The target is a RelE/ParE family toxin of a type II toxin-antitoxin system from Planctomycetota.

Target sequence: MRFHVRTLSRADRDVHGILSYIAEHSKEGATAWARAYDNALARLEKSADSFPFAIENEYVDFEVREILFKTRRGLVYRALFTIRETTVYVLHVRGPGQNLLDENELRRPK

Starting binder: LSREERMELLLAYIDALSALAAARSRSDDDDDDDEREARRAVISAFIAYAFSFRGEREYGLSPEEAEILAELQ

Backbone model:
Amino acid sequence: MRFHVRTLSRADRDVHGILSYIAEHSKEGATAWARAYDNALARLEKSADSFPFAIENEYVDFEVREILFKTRRGLVYRALFTIRETTVYVLHVRGPGQNLLDENELRRPK
Amino acid sequence: LSREERMELLLAYIDALSALAAARSRSDDDDDDDEREARRAVISAFIAYAFSFRGEREYGLSPEEAEILAELQ
Repeated sequence: MRFHVRTLSRADRDVHGILSYIAEHSKEGATAWARAYDNALARLEKSADSFPFAIENEYVDFEVREILFKTRRGLVYRALFTIRETTVYVLHVRGPGQNLLDENELRRPK
Repeated sequence: LSREERMELLLAYIDALSALAAARSRSDDDDDDDEREARRAVISAFIAYAFSFRGEREYGLSPEEAEILAELQ
């Protein structure tokens, strides 16, 4: 293991929303999704620095990468993360059809 | 926690979500005691799973996580 993976609260809320939706329709589907997500995190633990930069990197002043994952018959999901030394921070988990991370939503001044 | 232990927490969370969905199917009453208990089980299981990545069983962000989130904003 080359990296320690931590998930931030927004990513945890994203996972809750995804799993809540899937579990209303199929416990098997939610379980398969959870295994796919766990496998994605394990891949980050091994080689997070081998994954490509996310397009959102054009909007922010720090490196953001993405990992894609799916169940066998499911849709493709993406997790956005950044690396600090040997720690991976999972920032967001986005489903298919969700907009790219909107920096304005997170950085809107008030 | 090991990967297997994290997966057990995630599966327990899915069980709680499924139980909540079943309780909602049995009742349209949002004051139902069974539905309220199922929601509490979901929250408890979610917290257990989410904080398994932090090495602490606390709510909220570490100082490092807060700095990263602030940079996103």

Every structure and binding outcome described here is a computational estimate, derived from predicted interfaces, and none has been measured.

## Mutant 1: L to A at position 72

The first substitution is L to A at position 72, in the binder's third helix. L72 has no steady contact with the target, so this trims a side chain that sits away from the modelled interface.

The mutant performs about the same in silico, and the starting binder remains the best design so far. A72 has no steady target contact either. The packing of binder S18 on target K27 disappears from the model, with no visible cost. A likely reason for the flat result is that neither side chain at position 72 takes part in binding.

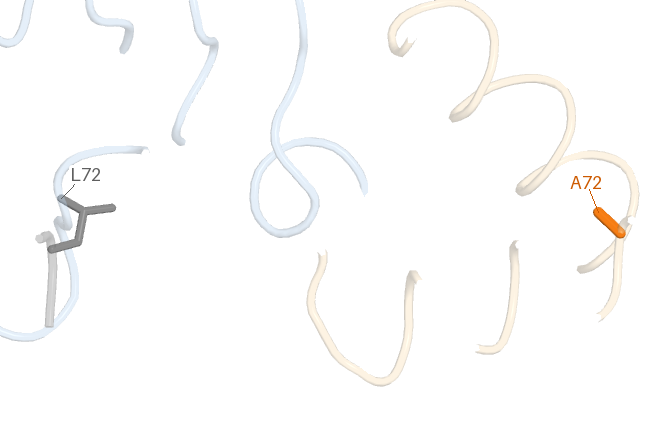
Close-up of L72A, with the old side chain in gray and the new one in orange; target residues would be blue, but none is close enough to be drawn. The close-ups each come from a single predicted structure, whose polar contacts are dashed; the discussion ignores those that don't recur across predictions.

## Mutant 2: M to L at position 7

Position 7 lies in the binder's first helix, where M7 packs against target residues A34, R35 and D38. The substitution is M to L, one nonpolar side chain for another of similar size.

Predicted affinity is essentially unchanged, and the best design so far stays in place. L7 keeps its packing on D38 but no longer touches A34 or R35 in the model. The similar size and nonpolar character of the two residues probably explain why the swap is tolerated.

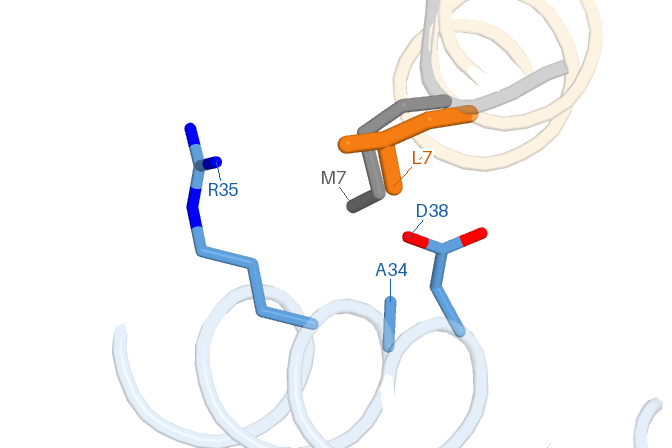
Close-up of M7L with target residues A34, R35 and D38.

## Mutant 3: Y to W at position 49

In the second helix, the binder's Y49 makes only slight contact with target Y37. The substitution is Y to W, which exchanges one aromatic ring for a larger one.

In silico, the mutant and the best design so far are about level, so Y49 is kept. W49 does reach more of the target, packing on V15 as well as Y37. The extra contact brings no predicted gain, and the contacts alone do not say why.

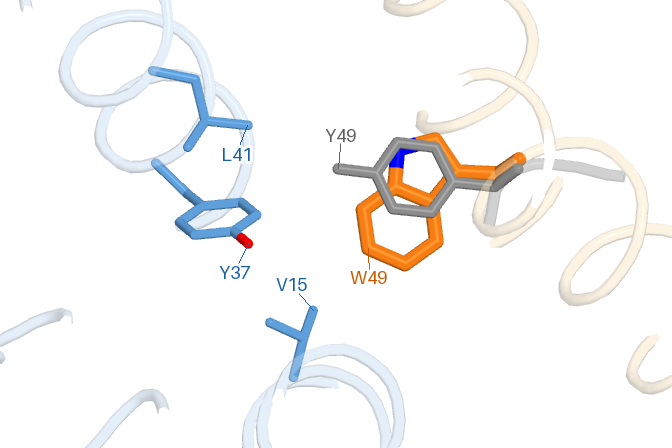
Close-up of Y49W with target residues V15, Y37 and L41.

## Mutant 4: R to L at position 3

Near the start of helix 1, binder R3 forms a salt bridge with target D38 and also packs on D38 and A42. The substitution is R to L, which keeps a sizeable side chain but removes its positive charge.

The mutant underperforms by a wide margin in silico, and R3 stays. The model no longer settles on a reliable bound arrangement, so there are no new contacts to interpret. The loss of a positive charge opposite an acidic residue is a likely cause.

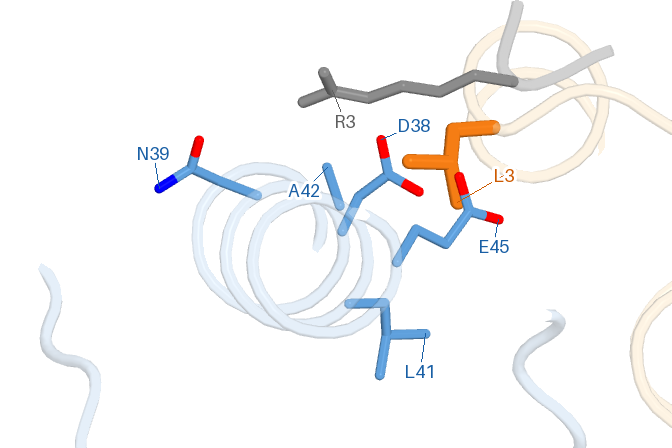
Close-up of R3L with target residues D38, N39, L41, A42 and E45.

## Mutant 5: R to D at position 6

One helical turn further along, binder R6 forms salt bridges with two acidic target residues, D38 and E45. The substitution is R to D, which turns a positive side chain into a negative one.

Predicted affinity is far lower, and the best design so far is unchanged. Here too the binding pose becomes unreliable, leaving no contacts to read for D6. The probable reason is charge: D6 cannot pair with D38 and E45, and would tend to repel them.

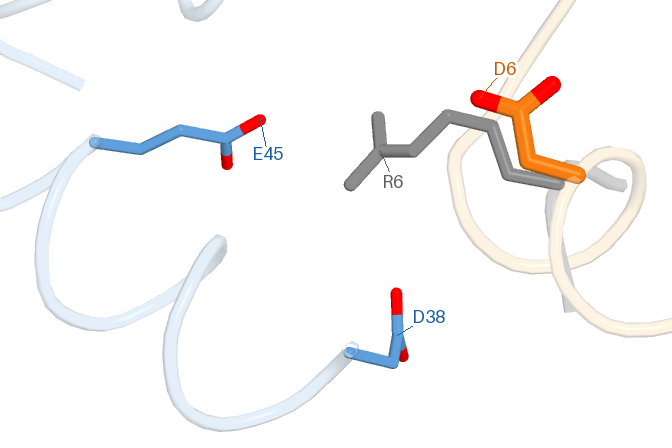
Close-up of R6D with target residues D38 and E45.

## Mutant 6: R to N at position 6

The same binder position is now changed from R to N. The residue being replaced is still the R6 that bridges to target D38 and E45, but the newcomer is neutral and polar instead of negative.

The modelled interaction gets weaker, though the drop is smaller than with D. R6 is retained. No dependable pose emerges for N6, so its contacts cannot be described. Taken with the previous mutant, this suggests that losing the positive charge is harmful in itself and that adding a negative one is worse.

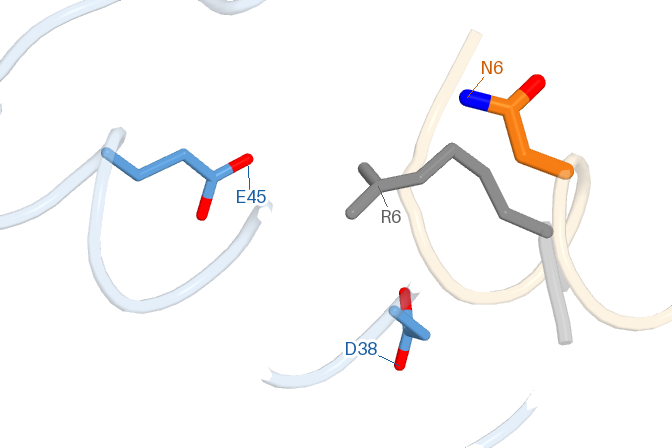
Close-up of R6N with target residues D38 and E45.

## Mutant 7: E to F at position 65

E65 sits in the binder's third helix and has no steady contact with the target. The substitution is E to F, replacing a charged side chain with a large, nonpolar aromatic one.

This mutant outperforms the best design so far in silico and takes its place, so F65 is carried forward. The new side chain only grazes target S9. So slight a contact does not explain the improvement, and its cause remains open.

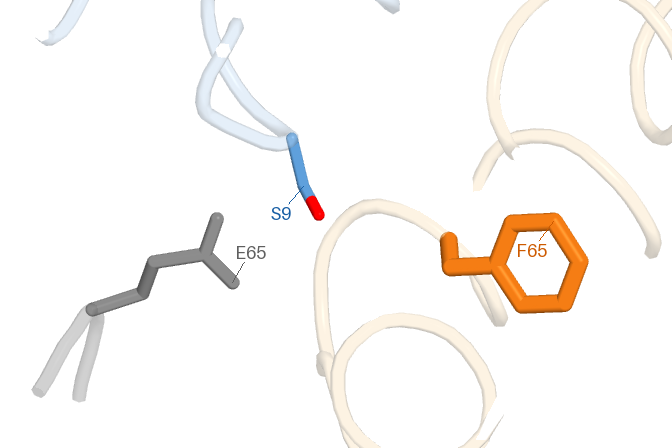
Close-up of E65F with target residue S9.

## Mutant 8: L to Y at position 17

In the best design so far, binder L17 packs on target L19 and S20 from the first helix. The substitution is L to Y, which brings a bulkier aromatic side chain with a polar hydroxyl group.

The modelled interaction becomes much weaker, and L17 is kept. Y17 packs on S20 and E24 and hydrogen-bonds to E24, but its contact with L19 is gone. Elsewhere, binder L10 now packs on L19, L11 on T31, and E71 hydrogen-bonds to H16, while S18 loses K27, A21 loses E24 and S62 loses its hydrogen bond to S9. The larger side chain may simply not fit here without disturbing its surroundings.

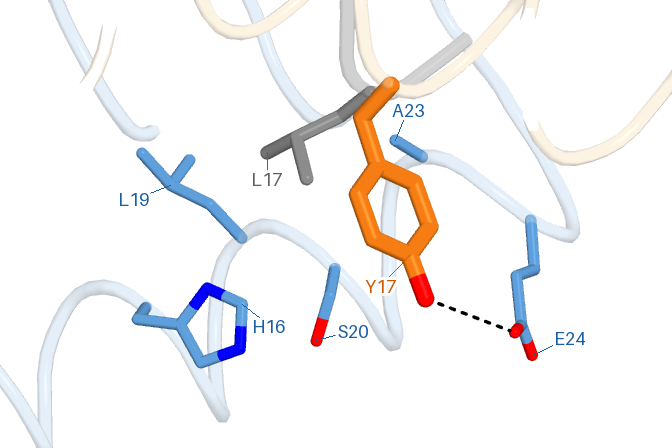
Close-up of L17Y with target residues H16, L19, S20, A23 and E24.

## Mutant 9: R to N at position 54

Binder R54, in the loop after helix 2, makes only marginal contact with target R6 in the best design so far. The substitution is R to N, giving a shorter, neutral, polar side chain.

No clear difference in predicted affinity follows, and R54 stays. N54 forms a hydrogen bond to the backbone of target T7. R54 had little contact to lose, which may be why its charge is not missed, yet the new hydrogen bond brings no visible advantage.

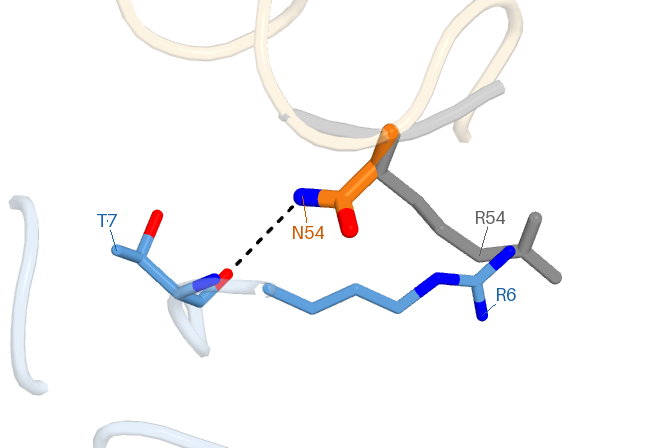
Close-up of R54N with target residues R6 and T7.

## Mutant 10: L to F at position 17

Position 17 is changed once more, this time from L to F. The residue replaced is again the L17 that packs on target L19 and S20; F is aromatic like Y but has no hydroxyl group.

The mutant falls far short of the best design so far in silico, which therefore keeps L17. The model offers no trustworthy pose for F17. Since Y and F both fare badly, the bulk of an aromatic ring is a likelier problem than the hydroxyl group.

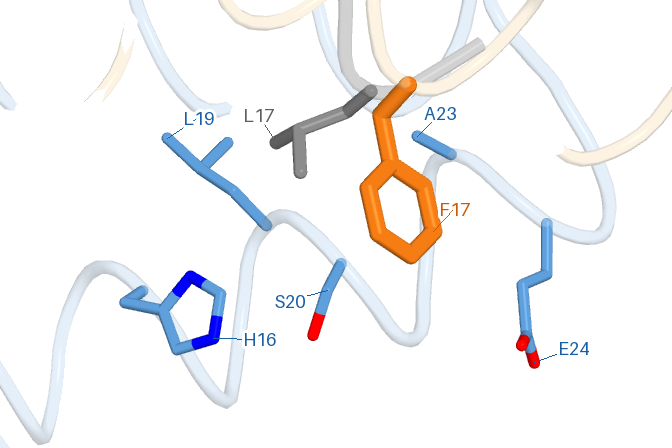
Close-up of L17F with target residues H16, L19, S20, A23 and E24.

## Mutant 11: M to L at position 7

The M to L substitution at position 7 returns, now in a binder that carries F65. M7 still packs on target A34, R35 and D38.

Predicted affinity hardly moves, and M7 remains. L7 again keeps only the packing on D38. The result matches the earlier test, which supports the inference that either nonpolar side chain suits this spot.

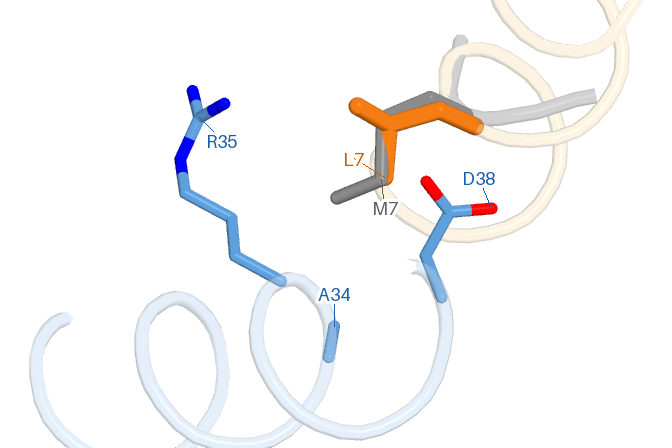
Close-up of M7L, tested in the binder carrying F65, with target residues A34, R35 and D38.

## Mutant 12: I to D at position 68

I68, in the binder's third helix, packs its nonpolar side chain on target R13. The substitution is I to D, which puts a negative charge beside that positive residue.

Despite the apparent match of charges, the mutant underperforms in silico, and I68 is kept. D68 does form a salt bridge with R13 and a hydrogen bond to S9, while binder S62 loses its own hydrogen bond to S9. The new polar contacts may not repay the loss of a larger nonpolar side chain.

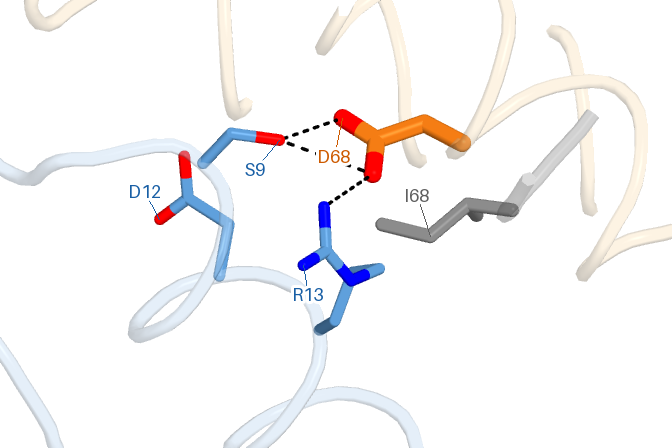
Close-up of I68D with target residues S9, D12 and R13.

## Mutant 13: Y to W at position 59

Y59 lies in the loop before helix 3 and has no steady target contact in the best design so far. The substitution is Y to W, another exchange of aromatic residues.

The two designs are predicted to bind about equally well, so Y59 stays. W59 makes no steady contact either, which fits the lack of any effect.

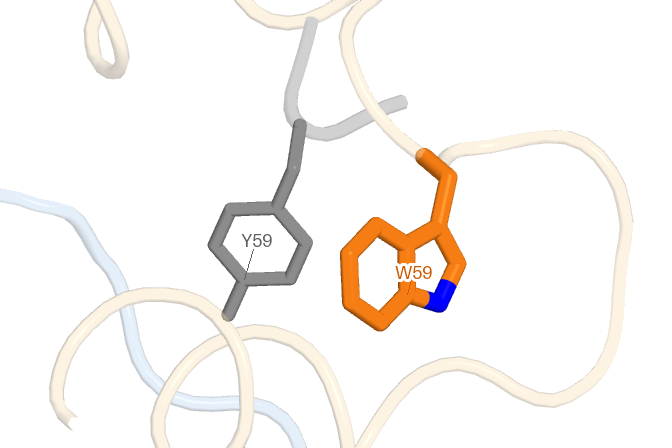
Close-up of Y59W; no target residue is close enough to be drawn.

## Mutant 14: E to Q at position 67

From helix 3, binder E67 forms a salt bridge with target R13. The substitution is E to Q, which has nearly the same size and remains polar but gives up the negative charge.

The modelled interaction is about as strong as before, and E67 is retained. Q67 hydrogen-bonds to R13 and packs on it. This continued polar contact probably makes up for the lost charge.

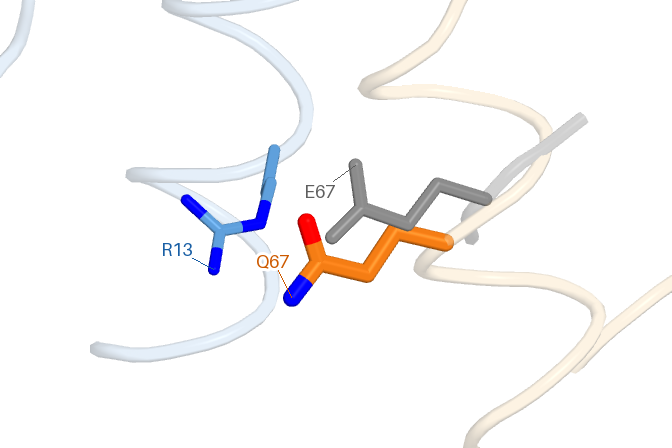
Close-up of E67Q with target residue R13.

## Mutant 15: I to V at position 14

Binder I14 packs on target L19 and A30 from the middle of helix 1. The substitution is I to V, a slightly smaller side chain that is just as nonpolar.

Predicted affinity is higher, and the mutant becomes the best design so far, with V14 carried forward. V14 still packs on L19 and A30. The new contacts appear elsewhere: binder F53 packs on target V5 and R6, and I68 packs on S9. The smaller side chain may let the binder settle slightly differently, though the contacts at position 14 do not show this directly.

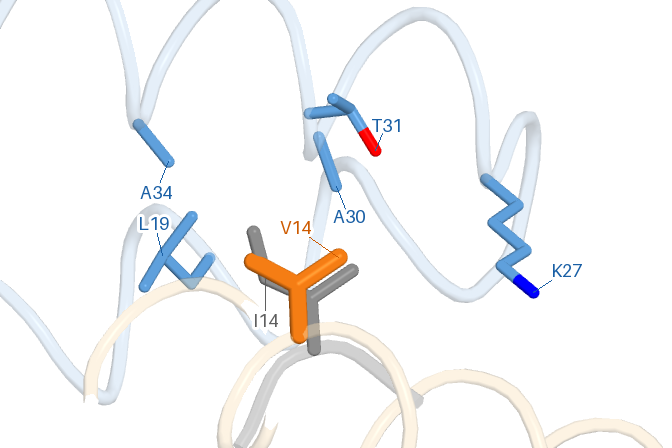
Close-up of I14V with target residues L19, K27, A30, T31 and A34.

## Mutant 16: F to I at position 53

Near the end of helix 2, binder F53 packs on target V5, R6, T7 and L41. The substitution is F to I, replacing an aromatic ring with a smaller, nonpolar side chain.

The mutant outperforms the best design so far in silico and replaces it. I53 packs only on T7, but its backbone also hydrogen-bonds with the backbone of T7. Binder G55 gains a backbone-to-backbone hydrogen bond with T7, and E56 packs on L8 and hydrogen-bonds to the backbone of S9. In exchange, Y13 and F46 lose their packing on H16, and A50 loses D12. The smaller side chain may allow this closer backbone pairing.

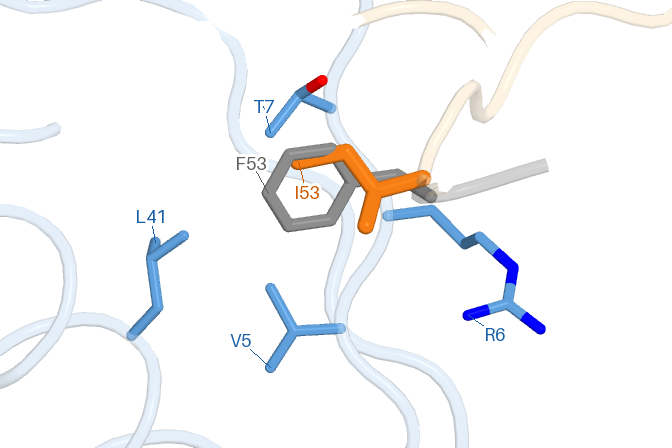
Close-up of F53I with target residues V5, R6, T7 and L41.

## The final design

The last mutant is the best overall. It carries F65, V14 and I53, and its predicted affinity is far higher than that of the starting binder.

Final binder: LSREERMELLLAYVDALSALAAARSRSDDDDDDDEREARRAVISAFIAYAFSIRGEREYGLSPEFAEILAELQ

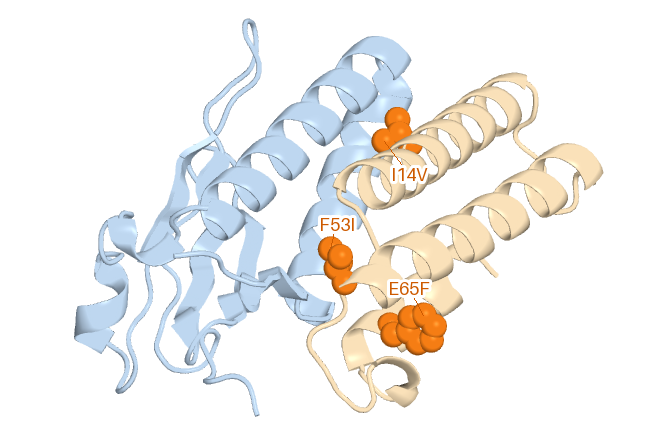
The whole final complex, with the target in pale blue, the binder in pale orange and the side chains that differ from the start as orange spheres.

## What this target wants from a binder

The predictions favor positive charge at binder positions 3 and 6, facing the target's acidic D38 and E45. Replacing R3 with L, or R6 with N or D, weakens the modelled interaction, and D does more harm than N.

Along the rest of helix 1, they favor nonpolar side chains of moderate size. Position 17 should keep L against target L19 and S20, and avoid the aromatic Y and F. V is preferred to I at position 14, while M and L serve about equally at position 7.

At position 53, I is favored over F, alongside backbone hydrogen bonds to target T7. In helix 3, position 68 does better with nonpolar I than with D, even though D can pair with R13. Position 67 accepts either E or Q opposite that same residue. F is favored over E at position 65, for reasons the contacts leave unclear.

Positions 49, 54, 59 and 72 tolerated the single changes tried, so they offer little predicted leverage. Other modelled contacts, such as D15 with target K27 and Y13 with H16, were never altered, and their importance remains untested.